# Minibinder mutations against a Sphaeropleales cyclic phosphodiesterase

The starting design is a 72-residue minibinder with two helices and a C-terminal tail, set against a cyclic phosphodiesterase from Sphaeropleales.

Target sequence: MTENYSIWIKPSGYKYNKLQQEIATQAKEYGAPLFEPHVTLLPDIQGDEEQIIATMQQLAQETKKFRINFLNVVQGSSFHKCVYILVAKEQAIMAAGAAAQQAFGKAPADYMPHLSLLYADVDDTACTASQQAAVQRLYGEGSDYKTLLTDNGFVAEAISLWYTPVEDRSLASWKQVAECPLS

Starting binder: VSEEEEAAEERLREYRRIARQLQQVLRELAARADDDGDGGGSSARARDFIRRQNELAKVIQKRFYSDDDDFF

Computed backbone of the complex, before any changes:
């Protein structure tokens, strides 16, 4: 299997902790793997790790810090997109996604920014229940919701390179290998 | 302005309109949370706002977020 890497944008501080708590709650309820909260900037990168890091460093130097805004929680139909937060397709994140595609020689593709909350193969009923529970915990009454309701997003301050072999559904091999601050 | 440019501008305007509606519903939900002494009426309105959010989120997802490529 060729090496498979991804470039992630992670929230920090309270936003990281709140979103990690939601991921952990979902993982416990459905017996699903844990992962760190992130917006994928570019998936499915192959090649020499040192060269990938060097390219990512140049990309980071050319990318100013920018705001990521959330829309709401939705459900999907695949293991890696079972329940997730839609990220607004604003100019800065879409430009950063396109720059990442170009830097790694990828064919231009529609970038669909999101932040996953659950990786699972569950039926549609369970996925819908999970989505509704996430909306309630993050935005509903009795949640610690004021942070997201008053500031529904975070500032992208760094990008990180992750080793993410897609065939490992336990995520045990997934790890961060580098991080670069944005400009 | 070409027909392609006009279509792209119209699509961008439609995206922004729906995204603004989502943000407006979120602001209304936040306002209800600050006014939480309202009891049962407040809970029913919060459920209505969450339902509106879900409906708008499904619309914007279906129209503007392809389901066919991304993972994690």
């Amino acid at each position: 299997m060729t090496e498979n890497y991804s470039i992630w944008i992670k929230p920090s501080g309270y936003k990281y902790n709140k979103l990690q708590q939601e991921i952990a709650t979902q993982a416990k309820e459905y017996g699903a793997p844990l992962f760190e909260p992130h917006v994928t900037l570019l998936p499915d990168i192959q090649g020499d790790e040192e060269q990938i890091i060097a390219t990512m460093q140049q990309l980071a130097q050319e990318t100013k810090k920018f705001r990521i805004n959330f829309l709401n929680v939705v459900q999907g139909s695949s293991f890696h997109k079972c329940v997730y937060i839609l990220v607004a397709k604003e100019q800065a994140i879409m430009a950063a996604g396109a720059a990442a595609q170009q830097a790694f020689g990828k064919a231009p593709a529609d970038y669909m920014p999101h932040l996953s909350l659950l990786y699972a193969d569950v039926d549609d009923t369970a996925c819908t229940a999970s989505q509704q529970a996430a909306v309630q915990r993050l935005y509903g009454e009795g949640s610690d919701y004021k942070t997201l309701l008053t500031d529904n997003g975070f500032v992208a301050e760094a990008i990180s390179l992750w080793y993410t072999p897609v065939e490992d559904r336990s995520l045990a091999s997934w790890k961060q290998v580098a991080e670069c601050p944005l400009s | 302005v070409s027909e392609e440019e006009e279509a792209a501008e119209e699509r961008l305007r439609e995206y922004r309109r729906i995204a603004r509606q989502l943000q407006q519903v979120l602001r209304e939900l936040a306002a209800r949370a600050d006014d939480d002494g309202d009891g049962g009426g407040s809970s029913a309105r919060a459920r209505d706002f969450i339902r509106r959010q879900n409906e708008l989120a499904k619309v914007i997802q279906k129209r503007f977020y392809s389901d066919d490529d991304d993972f994690f």

Helix 1 lays L22, L26, L29 and A30 along a hydrophobic patch formed by the target's L71, Y139 and L149. Helix 2 runs past target V135, N72 and L86, and the tail ends with F72 among target H80, Y119, V166 and W174.

All structures and binding outcomes here are computed, not measured. Each variant is compared with the parent, the best design up to that point. Mutations always refer to the binder.

## 1. L26G/Q53E

L26 rests against target Y139 and L149, and Q53 hydrogen-bonds to target N72. With both mutations, the complex is predicted to form less readily. The variant has no reliable pose. Glycine removes a hydrophobic contact and tends to destabilize helices, though the new charge at 53 may also contribute.

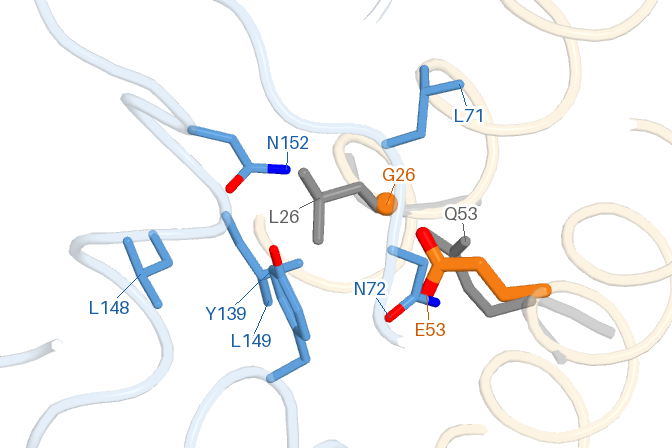
L26G and Q53E near target N72, Y139 and L149, with old side chains gray, new ones orange and target residues blue. The close-ups each come from a single predicted structure, whose polar contacts are dashed; the description keeps to bonds found in a majority of the models.

## 2. S66N/D67E/F72R

S66 contacts target M112, D67 grazes target S77, and F72 lies against target H80, Y119 and V166. On this prediction, the mutations make binding stronger, and the variant becomes the parent. E67 hydrogen-bonds to target S77 and Y84, while R72 forms a salt bridge with target D44 and stays beside H80 and V166. N66 makes little contact, so E67's longer reach and R72's charge are the likelier contributors.

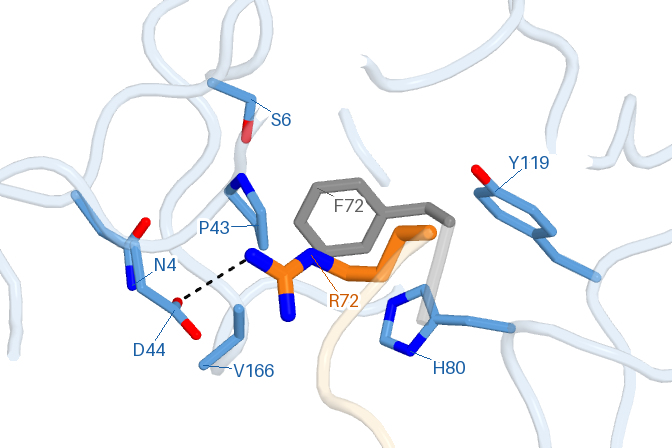
F72R among target D44, H80, Y119 and V166.

## 3. L26S/F64M/Y65R

L26 covers target Y139 and L149, F64's backbone bonds to target K89, and Y65 lies across target L86, K89 and M112. Against the parent, the variant loses heavily on predicted affinity. No convincing pose emerges. Serine probably suits the hydrophobic patch poorly, and arginine replaces a well-seated ring with a positive charge near K89.

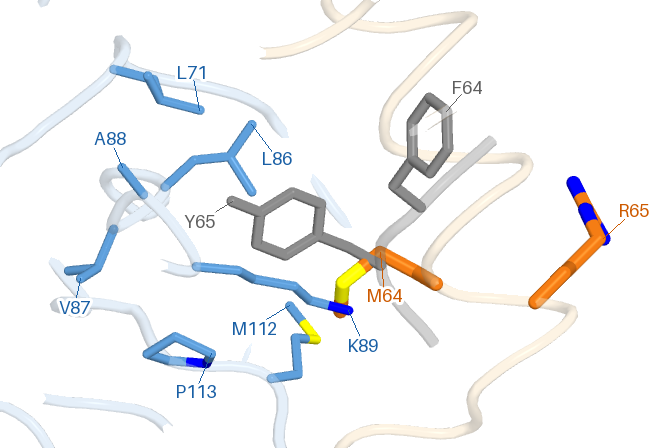
F64M and Y65R laid onto the parent's pose, near target L86, K89 and M112.

## 4. A19F/R32K/A57K

All three original residues make only light contact: A19 with target L71, R32 with target E141, and A57 with target N72 to V74 and L86. The computed result is a large loss in affinity. The binder's placement becomes uncertain, perhaps because neither alanine site has room for so much bulk.

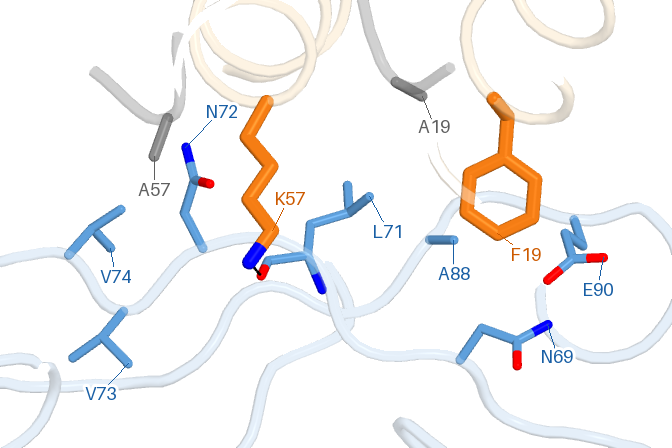
A19F and A57K beside target L71, N72 and V74.

## 5. A30Q/I50R/E67M

A30 touches target L149, I50 touches target V135, and E67 bonds to target S77 and Y84. In the parent, this combination appears strongly unfavorable to predicted binding. There is no dependable pose. Two nonpolar contacts turn polar and methionine cannot replace the glutamate's hydrogen bonds, so any of the three could be responsible.

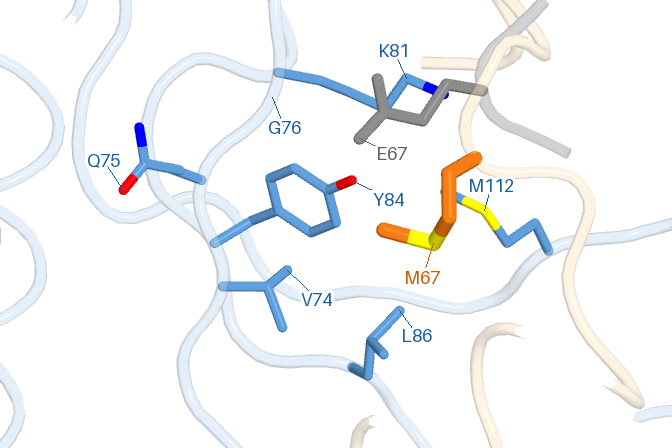
E67M near target K81, Y84 and M112.

## 6. Q23W/E67D

Q23 brushes target L71, while E67 links target S77 and Y84 and contacts M112. Following these mutations, predicted binding is greatly reduced. W23 gains contacts with target N69, L71 and A88. D67 keeps S77 and pairs with target K81 but loses Y84 and M112, and binder F71 loses its hold on target T40 and K81. The shorter acid may anchor the tail less well.

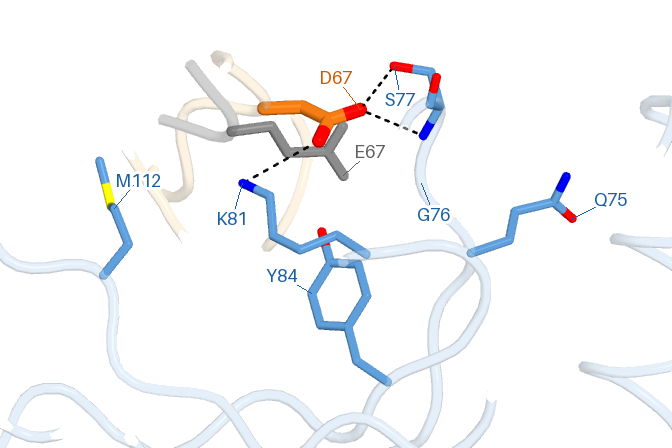
E67D near target S77, K81 and Y84.

## 7. L26I/A30E/F71W

L26 and A30 share target L149, and F71 sits against target T40, P43 and Y111. The variant is expected to form its complex less readily. I26 loses target Y139, E30 trades L149 for target K146, and W71 keeps the ring contacts but drops a backbone bond to target K81. Binder L22 and A33 also lose contacts, suggesting that helix 1 fits less well.

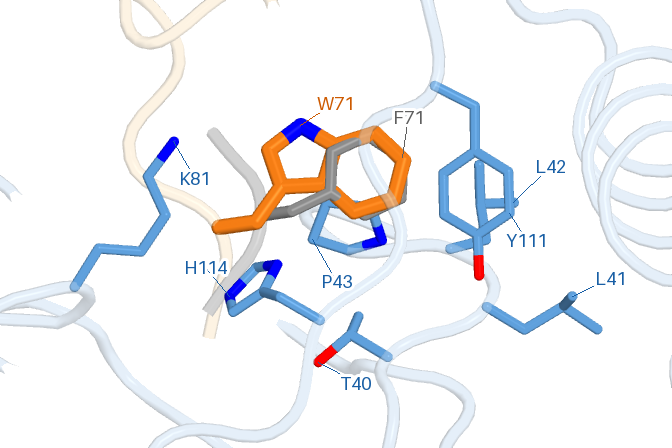
F71W against target T40, P43 and Y111.

## 8. A30I/A33M/D70M

A30 meets target L149, A33 meets target Y145 and K146, and D70 lies near the like-charged target D44. The prediction is weaker binding. I30 adds target T150, M33 keeps only Y145, and M70 contacts target M112. Binder D69 and F71 lose their bonds to target K81, which may outweigh relief of the charge repulsion.

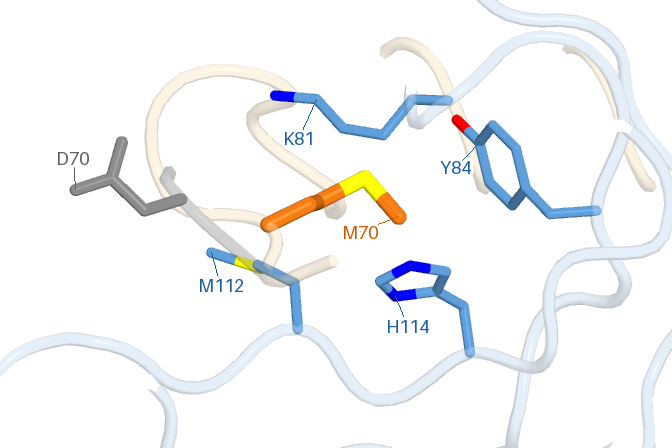
D70M near target K81 and M112, with the parent laid onto the new pose.

## 9. N66G/E67D

N66 only skims target D110 and M112, whereas E67 bonds to target S77 and Y84. The variant falls far behind the parent on predicted affinity. G66 and D67 make only glancing contacts, and binder D69 loses target K81. Shortening residue 67 again coincides with a large loss, although glycine may also loosen the tail.

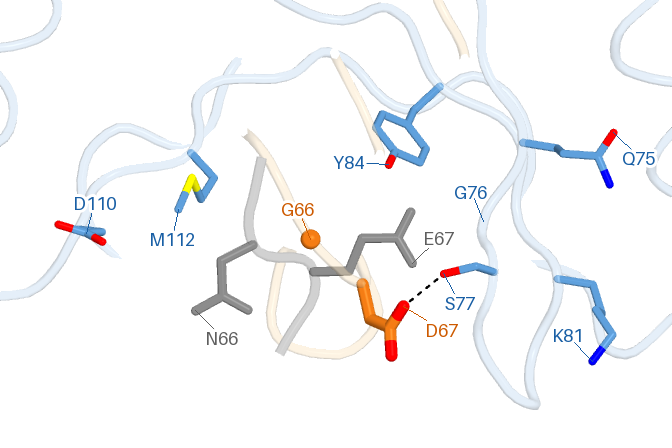
N66G and E67D near target S77, Y84 and M112.

## 10. Y15W/F71Y

Y15 lies against target K89 and hydrogen-bonds to its backbone, and F71 contacts target T40, P43 and Y111. The predictions point to a large drop in affinity. W15 touches target A88 and K89 but loses the hydrogen bond, while Y71 adds target L41, L42 and a bond to Q101. The lost bond may matter, but the contacts do not explain so large a drop.

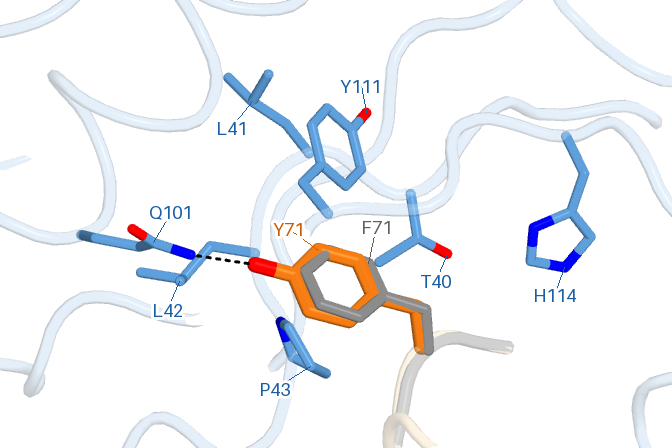
F71Y among target T40, P43, Q101 and Y111.

## 11. L22M/A30Y/I50V

L22, A30 and I50 contact target L71, L149 and V135, respectively. In the model, these mutations are unfavorable to binding. All three contacts survive and Y30 adds target K146, so the cause is unclear. However, every variant with a larger residue at 30 has fared worse.

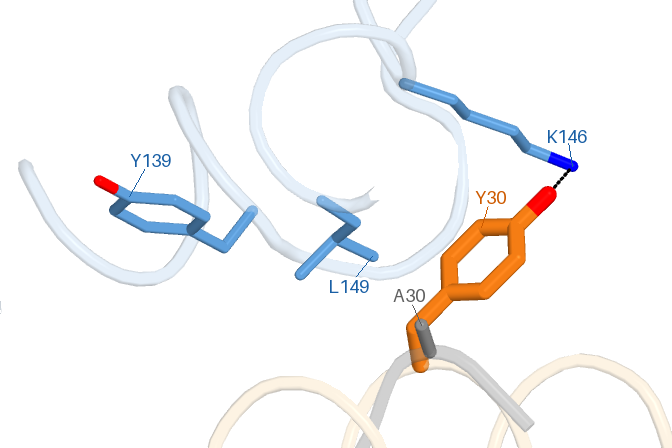
A30Y near target K146 and L149, with the parent laid onto the new pose.

## 12. A33H/D34E/Q53M

A33 touches target Y145 and K146, D34 pairs with K146, and Q53 bonds to target N72. With these mutations, predicted binding is enhanced, and the variant becomes the parent. H33 contacts target Y145 and L149, and E34 keeps the salt bridge. M53 reaches target Y139, while binder N54 and A57 also engage N72. Fuller coverage of the hydrophobic patch is a plausible reason, though no single mutation can be credited.

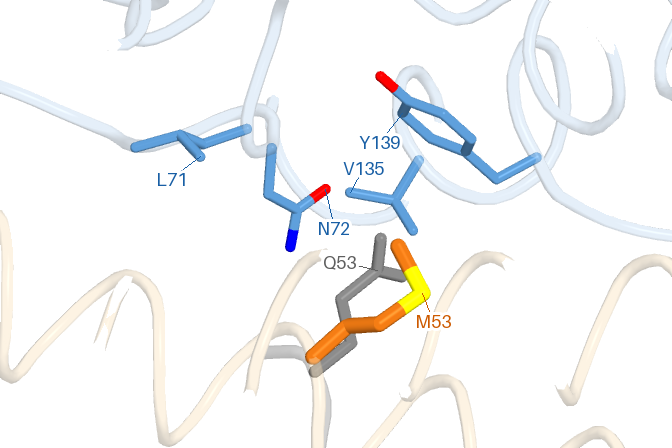
Q53M beside target N72, V135 and Y139.

## 13. Q23T/R32I/F71G

Q23 lightly touches target N69, L71 and E90, R32 has no steady partner, and F71 contacts target T40, P43 and Y111. The complex is predicted to form far less readily. The variant finds no trustworthy pose. It gives up a ring and puts two β-branched residues into helix 1, which could destabilize that helix, but these effects are not separated here.

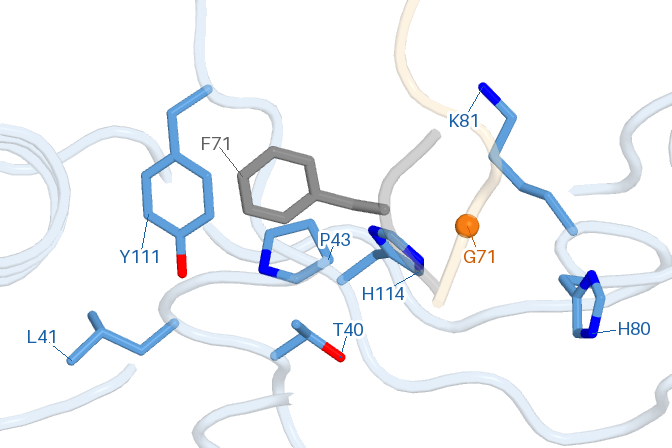
F71G near target T40, P43 and Y111.

## 14. A19V/L26M

A19 just reaches target L71, and L26 contacts target Y139, L149 and N152. Computed binding is stronger, and the variant becomes the parent. V19 settles against L71, M26 spans L71, Y139 and L149, and binder H33 gains a bond to the Y139 backbone. A modest size increase at 19 and a flexible chain at 26 probably fill the patch better.

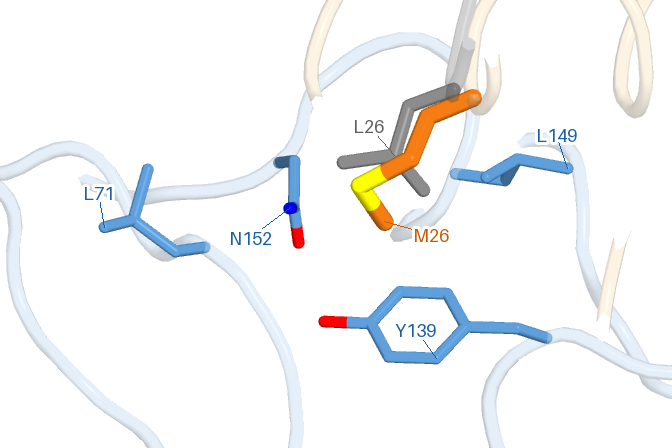
L26M among target L71, Y139 and L149.

## 15. E3D/I18L/D70L

E3 and I18 have no steady target contacts, and D70 sits near target D44. The variant roughly ties on predicted affinity, so the parent stays. D3 and L18 remain off the interface, and L70 grazes target P43, D44 and K81. Relieving the repulsion may be offset by binder D69 losing its salt bridge to K81.

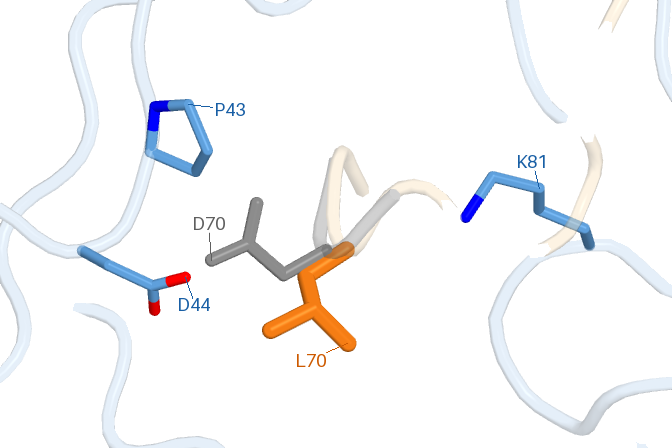
D70L near target P43, D44 and K81.

## 16. S43K/D70L/F71G

S43 bonds to target E141, D70 is close to target D44, and F71 lies against target T40, P43 and Y111. The prediction shows no real difference in affinity, and the parent stays. K43 scarcely reaches E141. L70 contacts target P43 and Q101 and makes backbone bonds with D110 and M112, while G71's backbone bonds to target H114. The tail seems to find a comparable alternative fit.

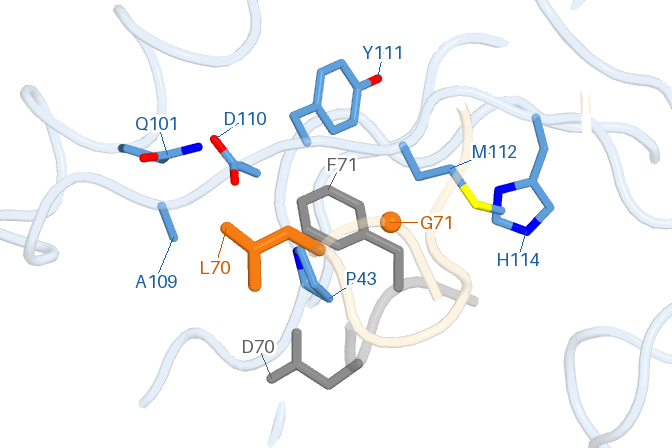
D70L and F71G near target P43, Q101, M112 and H114.

## 17. E3D/F71G

E3 is away from the interface, and F71 has its ring against target T40, P43 and Y111. The pair appears inconsequential for predicted binding, and neither is kept. G71 again bonds to target H114, and binder R72 gains target S6 and W8. The ring therefore looks dispensable, which shifts suspicion in variant 13 toward Q23T or R32I.

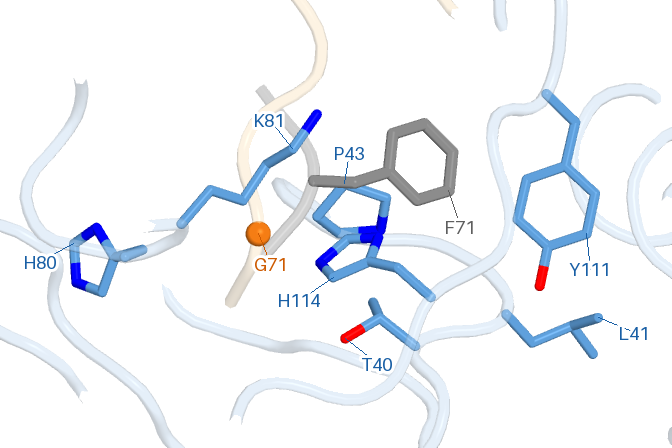
F71G near target T40, P43 and H114.

## 18. V19W/E67L

V19 rests on target L71, and E67 bonds to target S77 and Y84. After these mutations, modelled binding is sharply reduced. The pose shifts: W19 spreads over target N69, L71, A88 and E90, while binder M26 leaves target Y139 and L149. L67 contacts target V74, Y84 and L86 without the glutamate's hydrogen bonds. Bulk at 19 may displace helix 1 while the tail loses an anchor.

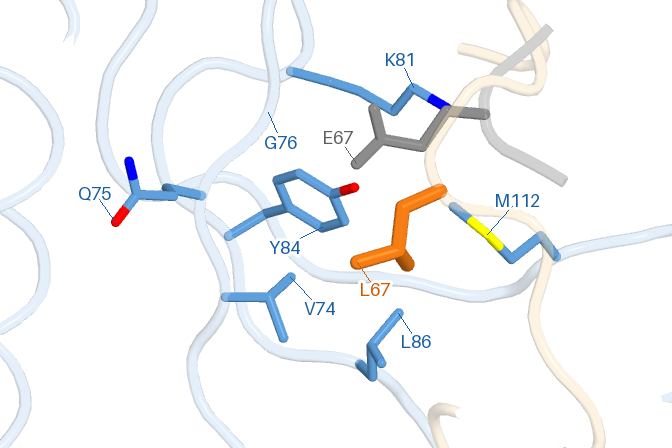
E67L near target V74, Y84 and L86.

## Final design and what the target favors

The best design is variant 14, which carries A19V/L26M/A33H/D34E/Q53M/S66N/D67E/F72R. It has a confidently modelled interface and is predicted to bind far better than the start.

Final binder: VSEEEEAAEERLREYRRIVRQLQQVMRELAARHEDDGDGGGSSARARDFIRRMNELAKVIQKRFYNEDDDFR

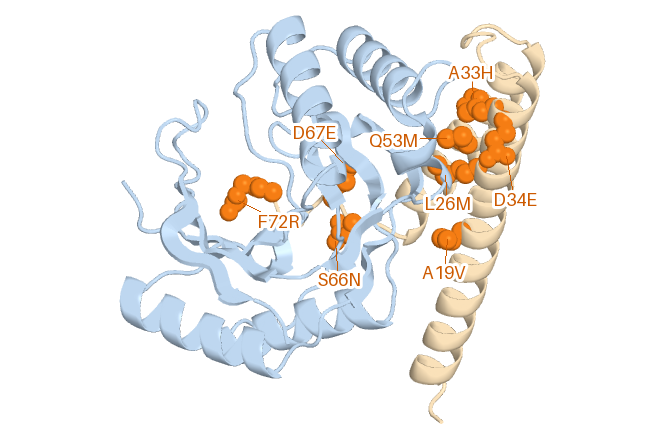
The final complex, with the target pale blue, the binder pale orange and mutated side chains as orange spheres.

Because the mutations were tested in groups, preferences at single positions are inferences. The predictions favor medium-sized hydrophobic side chains over target L71, Y139 and L149, supplied by binder V19, L22, M26 and M53, with H33 at the edge. They favor keeping alanine at 30 and 57, isoleucine at 50, and tyrosine at 15 and 65, where it can contact target K89 and bond to the target's backbone.

In the tail, they favor glutamate at 67 to reach target S77 and Y84, and arginine at 72 to pair with target D44. Leucine at 70 and glycine at 71 can be tolerated, though variants with larger rings at 71 fare worse.

The predictions argue against large aromatics at 19, glycine, serine or isoleucine at 26, added bulk at 30, and shorter or nonpolar residues at 67.